Interviewer: The target is a ParE-like toxin domain protein from a bacterial type II toxin-antitoxin system: MTHRLAQRPAFKRAYKRLHPNQREAVNDAIRTILADPASGEEKKGDLAGVRVFKFDCIHQTFLLAYTRDDALCTLLSLGPHENFYRDLKG

The starting antibody Fv is: VH: QVQLVQSGAEVKKPGASVKVSCKASGYTFTSSFINWMRQAPGQGLEWMGWIYAKWGNTTYADKFQGRVTFTLDTSISTAYMELSRLRSDDTAVYYCARYVPGKPVFTLDYWGQGTLVTVSS VL: DVVMTQSPLSLPVTLGQPASISCRSSQSHGSYLEFAVFHWYLQKPGQSPQLLIYLVSNRASGVPDRFSGSGSGTDFTLKISRVEAEDVGVYYCMQQPLIRTTFGQGTKLEIK

Computed backbone of the complex, before any changes:
Amino acid sequence: MTHRLAQRPAFKRAYKRLHPNQREAVNDAIRTILADPASGEEKKGDLAGVRVFKFDCIHQTFLLAYTRDDALCTLLSLGPHENFYRDLKG
Amino acid sequence: QVQLVQSGAEVKKPGASVKVSCKASGYTFTSSFINWMRQAPGQGLEWMGWIYAKWGNTTYADKFQGRVTFTLDTSISTAYMELSRLRSDDTAVYYCARYVPGKPVFTLDYWGQGTLVTVSS
Amino acid sequence: DVVMTQSPLSLPVTLGQPASISCRSSQSHGSYLEFAVFHWYLQKPGQSPQLLIYLVSNRASGVPDRFSGSGSGTDFTLKISRVEAEDVGVYYCMQQPLIRTTFGQGTKLEIK
């Protein structure tokens, strides 16, 4: 069966602020990381265990931070490249 | 130009298996999910599942779980669908279609020409 | 499992007149419809299905602007402002909740 999907508050807030067509691009990104969990770049140091998936969201580069194990994928944060890592660590 | 070319029509008896091929060209095959659909005569489209050409992992629709197997030969950019224990109601045109993650279209943009499989006594 | 219900299933239309096709999705255990993506396909007689509208409202390459899509959540609509003879075929809605795919039953558009 498919992985369970969870969302952290930062992801929920970022997603809710998006325009509908941006949310559809993000939905495709979520589907992609669930089907191919190695698609995101694995992070090191303070962000060990976190993967970041980069994608085009209506002509703007977006990043989606997530973690996953055998049964659960957790969406941590979402946003454009600038300030993304600062907000993720906060 | 992207193409998906499928193997030719097949006639099978009940209880047999069939293996349909789908050869891709014009793009990086291992970047794609190959989805399989079928369409019985006069009926609608039915999704059977996908195989991810990068890792070979699969998802099967519940209806076909246990009877369908997807495989790959990446050296010739080809995906295969094998359906076993055929019944007369498996008579259909079988389609492959690609999905490439991150492309702006975000769905099945190119389809094969279809392969008619007829199951009759 | 998600079920996609199209209406109508048969759509005879006079040339030059508008046409409208609706698609409604249901939710079942384990589905994540809030993240689903939605598309329309056209299968012309004797041909493979072809992408018509992706992500609810975006026309695929080469699709005339008389085609438009709209909707959200569980209710989606495809409209043709003026039907032409080349528009004959079966229209399918399709939804992809997470990594799975579901098609509607199809709407057969014919010129009366």

Where do they meet?

Designer: Mainly along the target helix from E24 to A35, plus neighbouring D36, with the light chain also reaching target L5, Q7 and Y15. Numbering is sequential along each chain. Every structure and every verdict on binding is computed, not measured.

Interviewer: Heavy-chain Y52, in CDR-H2, rests against target D36 and hydrogen-bonds to it. What does Y52→H do?

Designer: The mutant ranks far worse than the start. It has no reliable pose, so I can only suspect that the smaller ring cannot replace tyrosine's contacts.

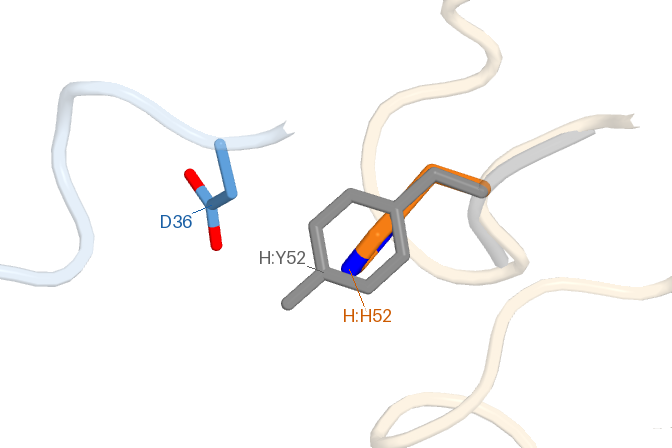
Heavy-chain Y52→H overlaid on the earlier pose, with the old side chain gray, the new one orange and target D36 blue. Only one of the repeated predictions is pictured each time, with dashes for its possible hydrogen bonds; the discussion ignores those that don't recur across predictions.

Interviewer: Light-chain Y32, in CDR-L1, touches target L5 and hydrogen-bonds to its backbone. And Y32→Q?

Designer: It is predicted to be harmless, and the start remains the incumbent, our best so far. Glutamine makes no lasting contact, suggesting that this tyrosine is dispensable.

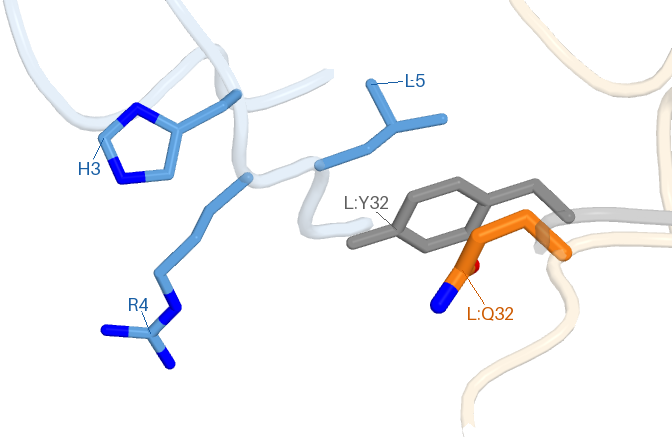
Light-chain Y32→Q beside target H3, R4 and L5.

Interviewer: What about heavy-chain N57→W, replacing a CDR-H2 hydrogen bond to the backbone of target A35?

Designer: Predicted affinity falls sharply, and no trustworthy pose emerges. Tryptophan may be too bulky where a small amide reaches the backbone.

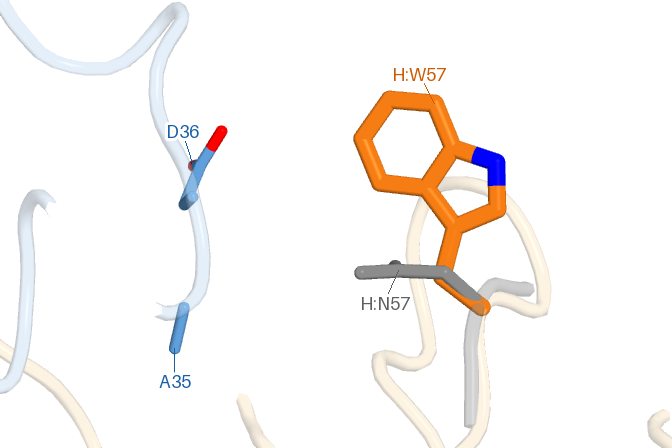
Heavy-chain N57→W overlaid on the earlier pose, near target A35 and D36.

Interviewer: In CDR-H3, heavy-chain F106 lies against target A25 and D28, its backbone hydrogen-bonding to target R31. How does F106→H fare?

Designer: The modelled interface improves, making this the incumbent. Histidine touches target E24, A25 and D28 and hydrogen-bonds to D28; a polar ring plausibly suits this acidic patch. The pose also shifts, rearranging other contacts, so that bond may not be the whole explanation.

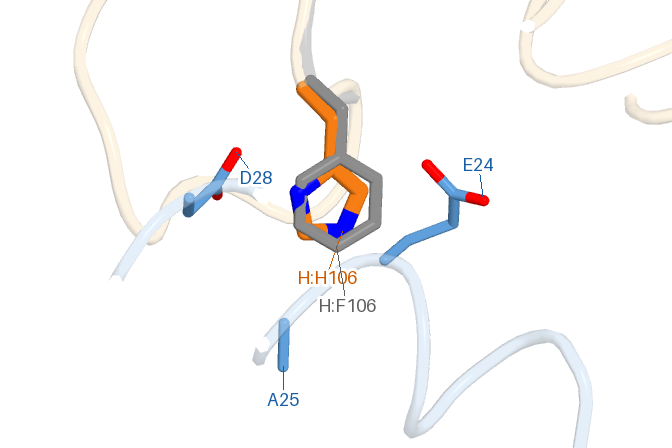
Heavy-chain F106→H near target E24, A25 and D28, with the old binder overlaid on the new pose.

Interviewer: And heavy-chain H106→K, replacing that ring and its bond to target D28?

Designer: Computed binding goes down steeply, leaving no dependable pose. Positive charge alone apparently cannot substitute for a ring.

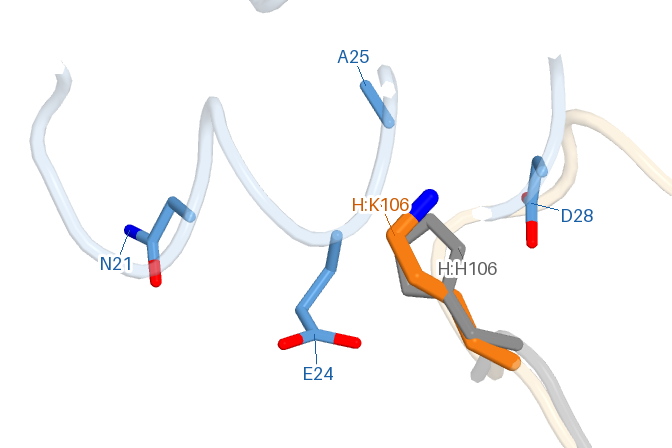
Heavy-chain H106→K overlaid on the earlier pose, near target E24, A25 and D28.

Interviewer: Heavy-chain Y52 now touches target A35 too, while still bonding to D36. What of Y52→N?

Designer: It ranks far worse and cannot be placed with confidence. Both histidine and asparagine can hydrogen-bond, so tyrosine's size and reach probably matter.

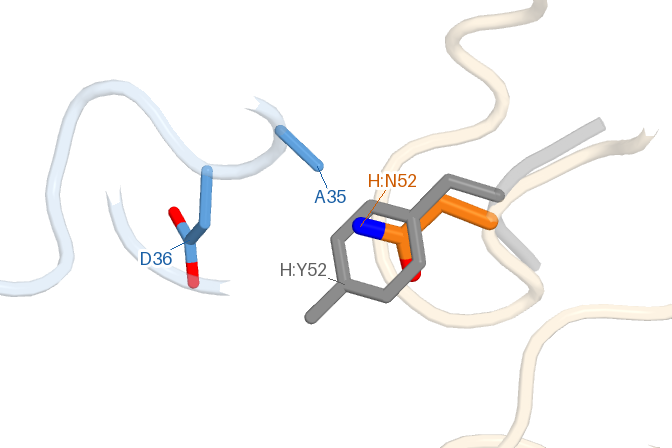
Heavy-chain Y52→N beside target A35 and D36.

Interviewer: Heavy-chain W55, in CDR-H2, contacts and hydrogen-bonds to target D36. What happens with W55→D?

Designer: Predicted affinity rises, and the mutation is kept. Aspartate sits against target D36 despite their like charges, so the local contact does not explain the gain. Shedding bulk may help the binder settle: heavy-chain W50 regains target A35, and light-chain E34 gains a hydrogen bond to target Q7.

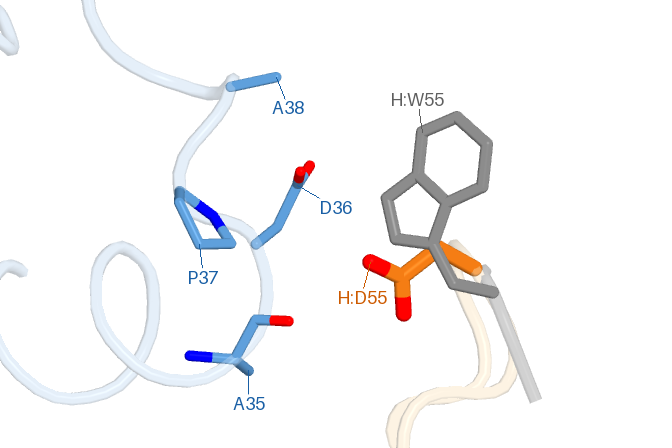
Heavy-chain W55→D beside target A35, D36, P37 and A38.

Interviewer: Heavy-chain F33, in CDR-H1, leans on target A35. Does F33→Y matter?

Designer: It is predicted to be very harmful. The pose becomes uncertain; perhaps there is no room or partner for the added hydroxyl.

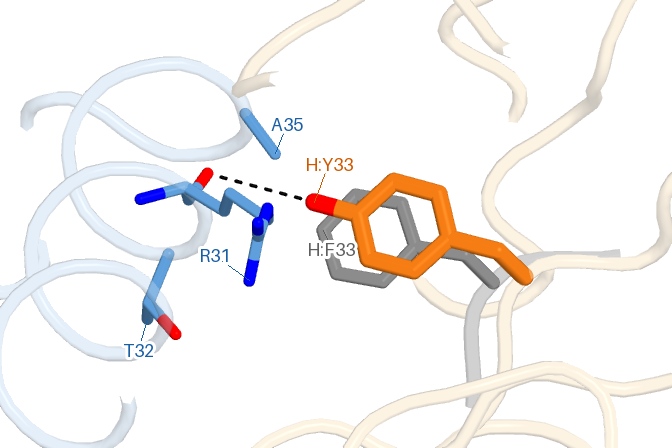
Heavy-chain F33→Y near target R31, T32 and A35.

Interviewer: How about light-chain V37→S, where the CDR-L1 valine touches target E24?

Designer: It ranks better and becomes the incumbent. Serine only grazes target E24 and R31, but the backbone of light-chain F35 gains hydrogen bonds to target N27 and R31. A smaller side chain may let the loop sit closer.

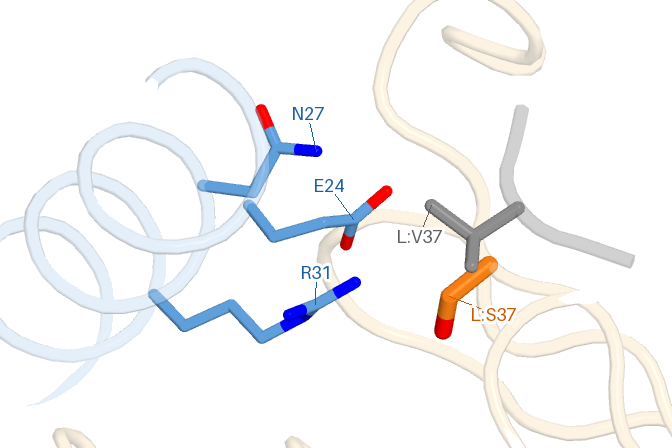
Light-chain V37→S near target E24, N27 and R31.

Interviewer: Heavy-chain G102, in CDR-H3, hydrogen-bonds through its backbone to target D28. And G102→R?

Designer: The modelled interface deteriorates, so glycine stays. The bond disappears, and arginine merely brushes target D28, K54 and F55. Glycine's flexibility may be what positions that backbone.

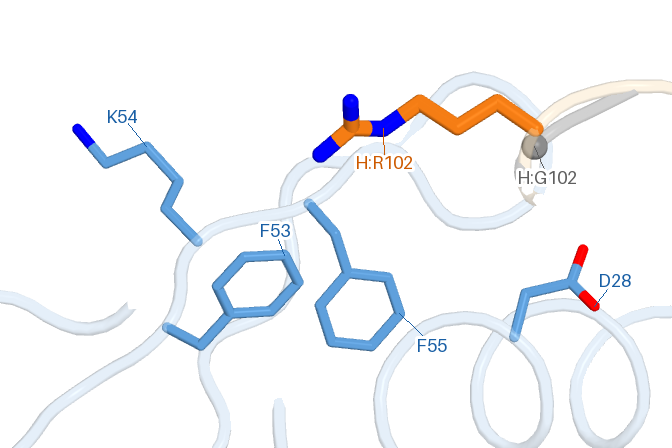
Heavy-chain G102→R near target D28, F53, K54 and F55.

Interviewer: Light-chain P97, in CDR-L3, makes a backbone hydrogen bond to target R31. What does P97→D bring?

Designer: Computed binding goes up, and aspartate is carried forward. The bond persists, while light-chain L98 gains contact with target R31 and light-chain Q96 loses its backbone bond there. No salt bridge appears; a freer backbone or longer-range attraction to the arginine might be responsible.

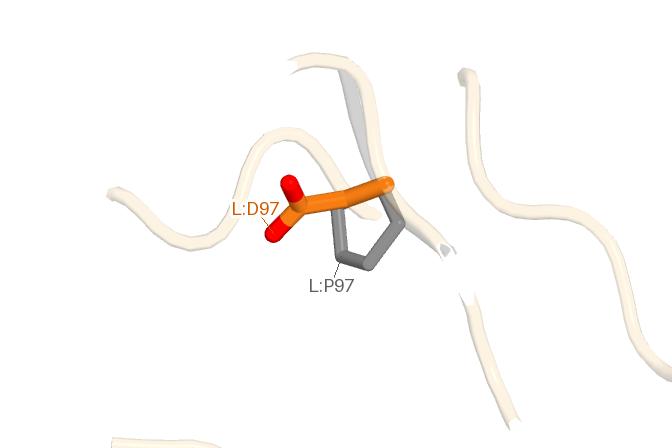
Light-chain P97→D, with no target residue close enough to draw.

Interviewer: Heavy-chain K103, in CDR-H3, hardly reaches target D28. What about K103→S?

Designer: The ranking is essentially unchanged, and the incumbent stands. Serine is similarly peripheral, which probably explains the tolerance.

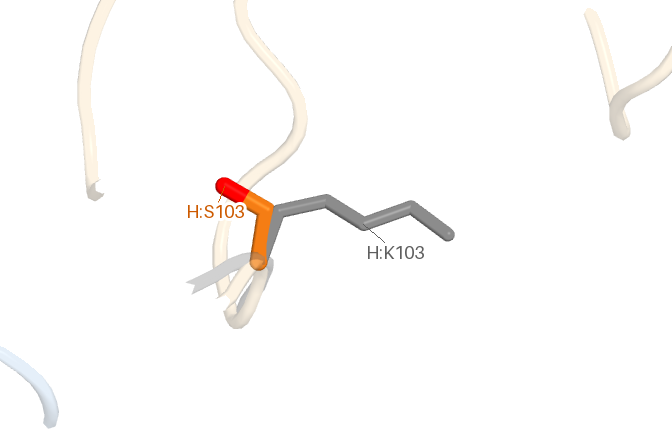
Heavy-chain K103→S, with no target residue close enough to draw.

Interviewer: Heavy-chain Y99, also in CDR-H3, lies against target D28 and R31 and hydrogen-bonds to D28. How does Y99→R compare?

Designer: Predicted affinity falls a long way. Those contacts vanish and the new arginine sits near target R31, so lost packing and charge repulsion are both plausible causes.

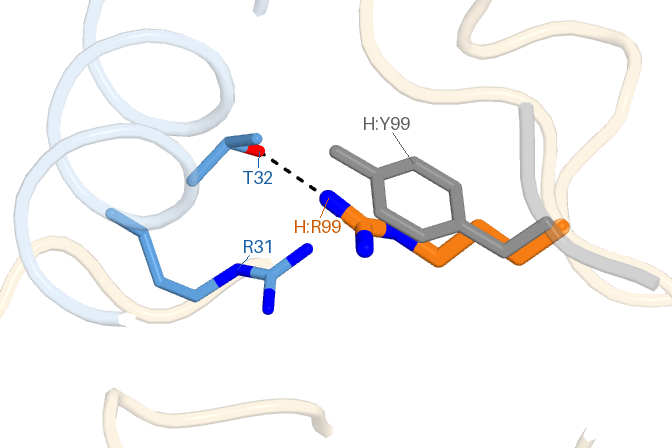
Heavy-chain Y99→R near target R31 and T32, with the old binder overlaid on the new pose.

Interviewer: In this incumbent, heavy-chain H106 touches target E24 and D28, still bonding to D28. What does H106→K do here?

Designer: Again it ranks far worse. Lysine keeps both contacts and even forms a salt bridge with target D28. However, heavy-chain Y99 loses its packing there, and light-chain F35 and D97 lose backbone bonds to target R31. The salt bridge seems not to repay that disruption.

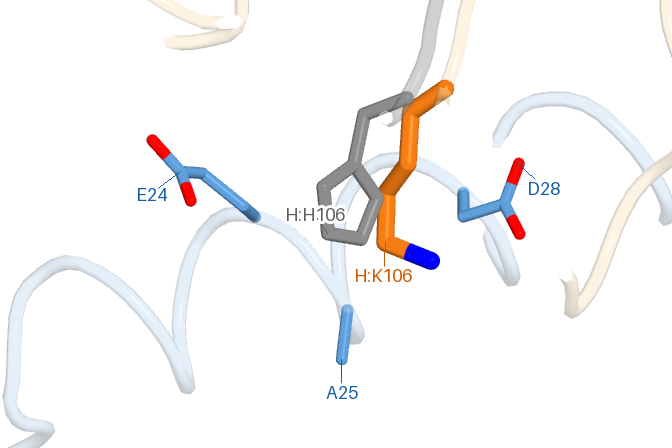
Heavy-chain H106→K beside target E24, A25 and D28.

Interviewer: Consider heavy-chain D55→V + heavy-chain K103→R + light-chain Y32→R. The old residues respectively touch target D36, graze D28 and rest on L5.

Designer: The combination is predicted to be helpful, and all three are kept. Valine contacts target D36 without a like charge, heavy-chain R103 scarcely reaches target D28, and light-chain R32 finds no stable partner. Heavy-chain K54 loses its salt bridge to target D36. Relief of repulsion is plausible, but no single mutation can be credited.

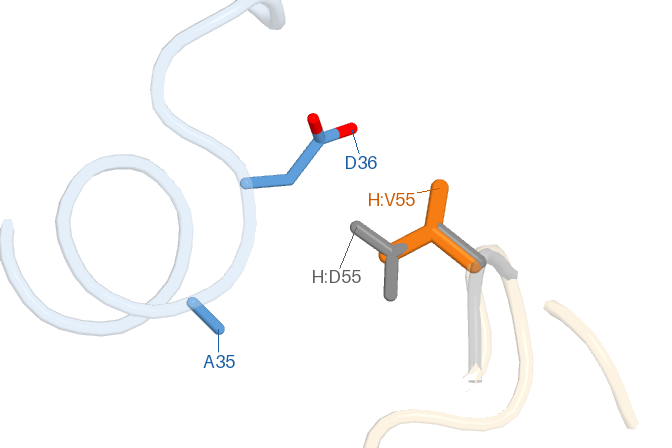
Heavy-chain D55→V beside target A35 and D36.

Interviewer: With that valine against target D36, what does heavy-chain V55→T do?

Designer: Computed binding holds level, so valine stays. Threonine keeps the contact and hydrogen-bonds to the backbone of target A35, and the heavy-chain K54 salt bridge returns. The cost of stripping water from polar groups may offset these gains.

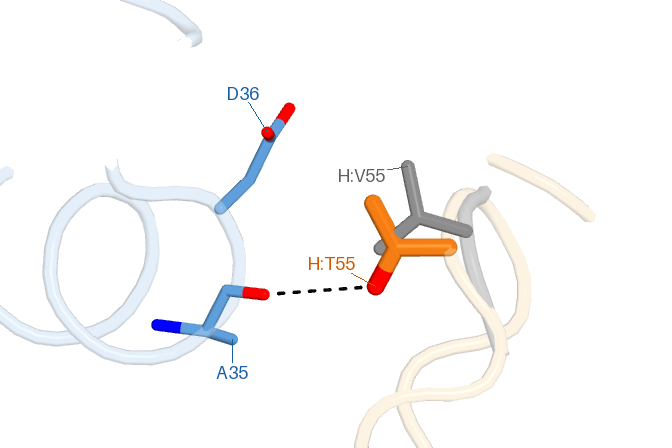
Heavy-chain V55→T beside target A35 and D36.

Interviewer: Heavy-chain T58, in CDR-H2, shares a backbone-to-backbone hydrogen bond with target M1. And T58→W?

Designer: It ranks about the same and is not kept. The bond survives and tryptophan adds packing against target M1, apparently worth little at this chain end.

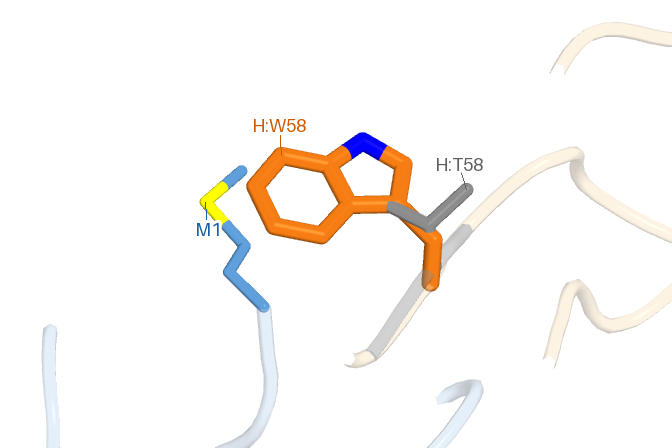
Heavy-chain T58→W beside target M1.

Interviewer: Heavy-chain Y99 now touches and hydrogen-bonds to both target D28 and R31. What about Y99→F?

Designer: Predicted affinity barely moves, and tyrosine stays. Phenylalanine loses both bonds but keeps the packing. Taken with the arginine mutant, this suggests that the ring matters more than the hydroxyl.

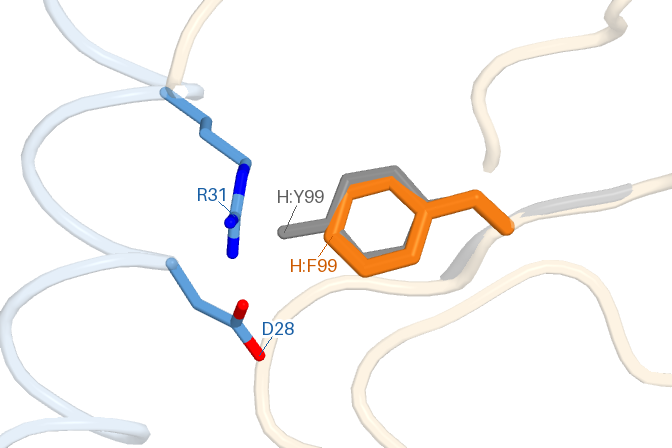
Heavy-chain Y99→F beside target D28 and R31.

Interviewer: Which design ranks best overall?

Designer: The one with heavy-chain W55→V + K103→R + F106→H and light-chain Y32→R + V37→S + P97→D. It ranks far better than the start, with a confidently predicted interface: VH: QVQLVQSGAEVKKPGASVKVSCKASGYTFTSSFINWMRQAPGQGLEWMGWIYAKVGNTTYADKFQGRVTFTLDTSISTAYMELSRLRSDDTAVYYCARYVPGRPVHTLDYWGQGTLVTVSS VL: DVVMTQSPLSLPVTLGQPASISCRSSQSHGSRLEFASFHWYLQKPGQSPQLLIYLVSNRASGVPDRFSGSGSGTDFTLKISRVEAEDVGVYYCMQQDLIRTTFGQGTKLEIK

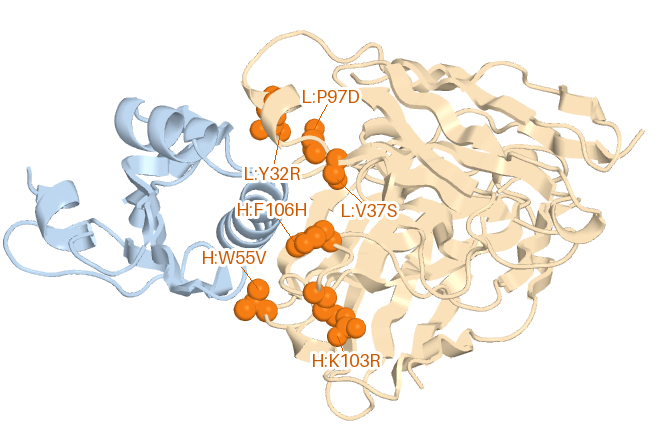
The final complex, target pale blue and binder pale orange, with side chains that differ from the start as orange spheres.

Interviewer: So what does this target want from a binder?

Designer: Around target A35 and D36, the predictions favor phenylalanine at heavy-chain 33, tyrosine at 52, a small amide at 57 and a compact residue such as valine or threonine at 55. Around target E24, D28 and R31, they favor an aromatic ring at heavy-chain 99, glycine at 102 and histidine at 106.

On the light chain, they favor serine at 37 and aspartate at 97, possibly through loop positioning. Light-chain F35, L98 and I99 supply hydrophobic packing around target I30 and L34, though no mutant tests them. Heavy-chain 58 and 103 and light-chain 32 look tolerant.

The predictions argue against shrinking heavy-chain 52, adding a hydroxyl at 33 or bulk at 57, and placing long, positively charged side chains at 99, 102 or 106, however inviting the target's nearby acidic residues look.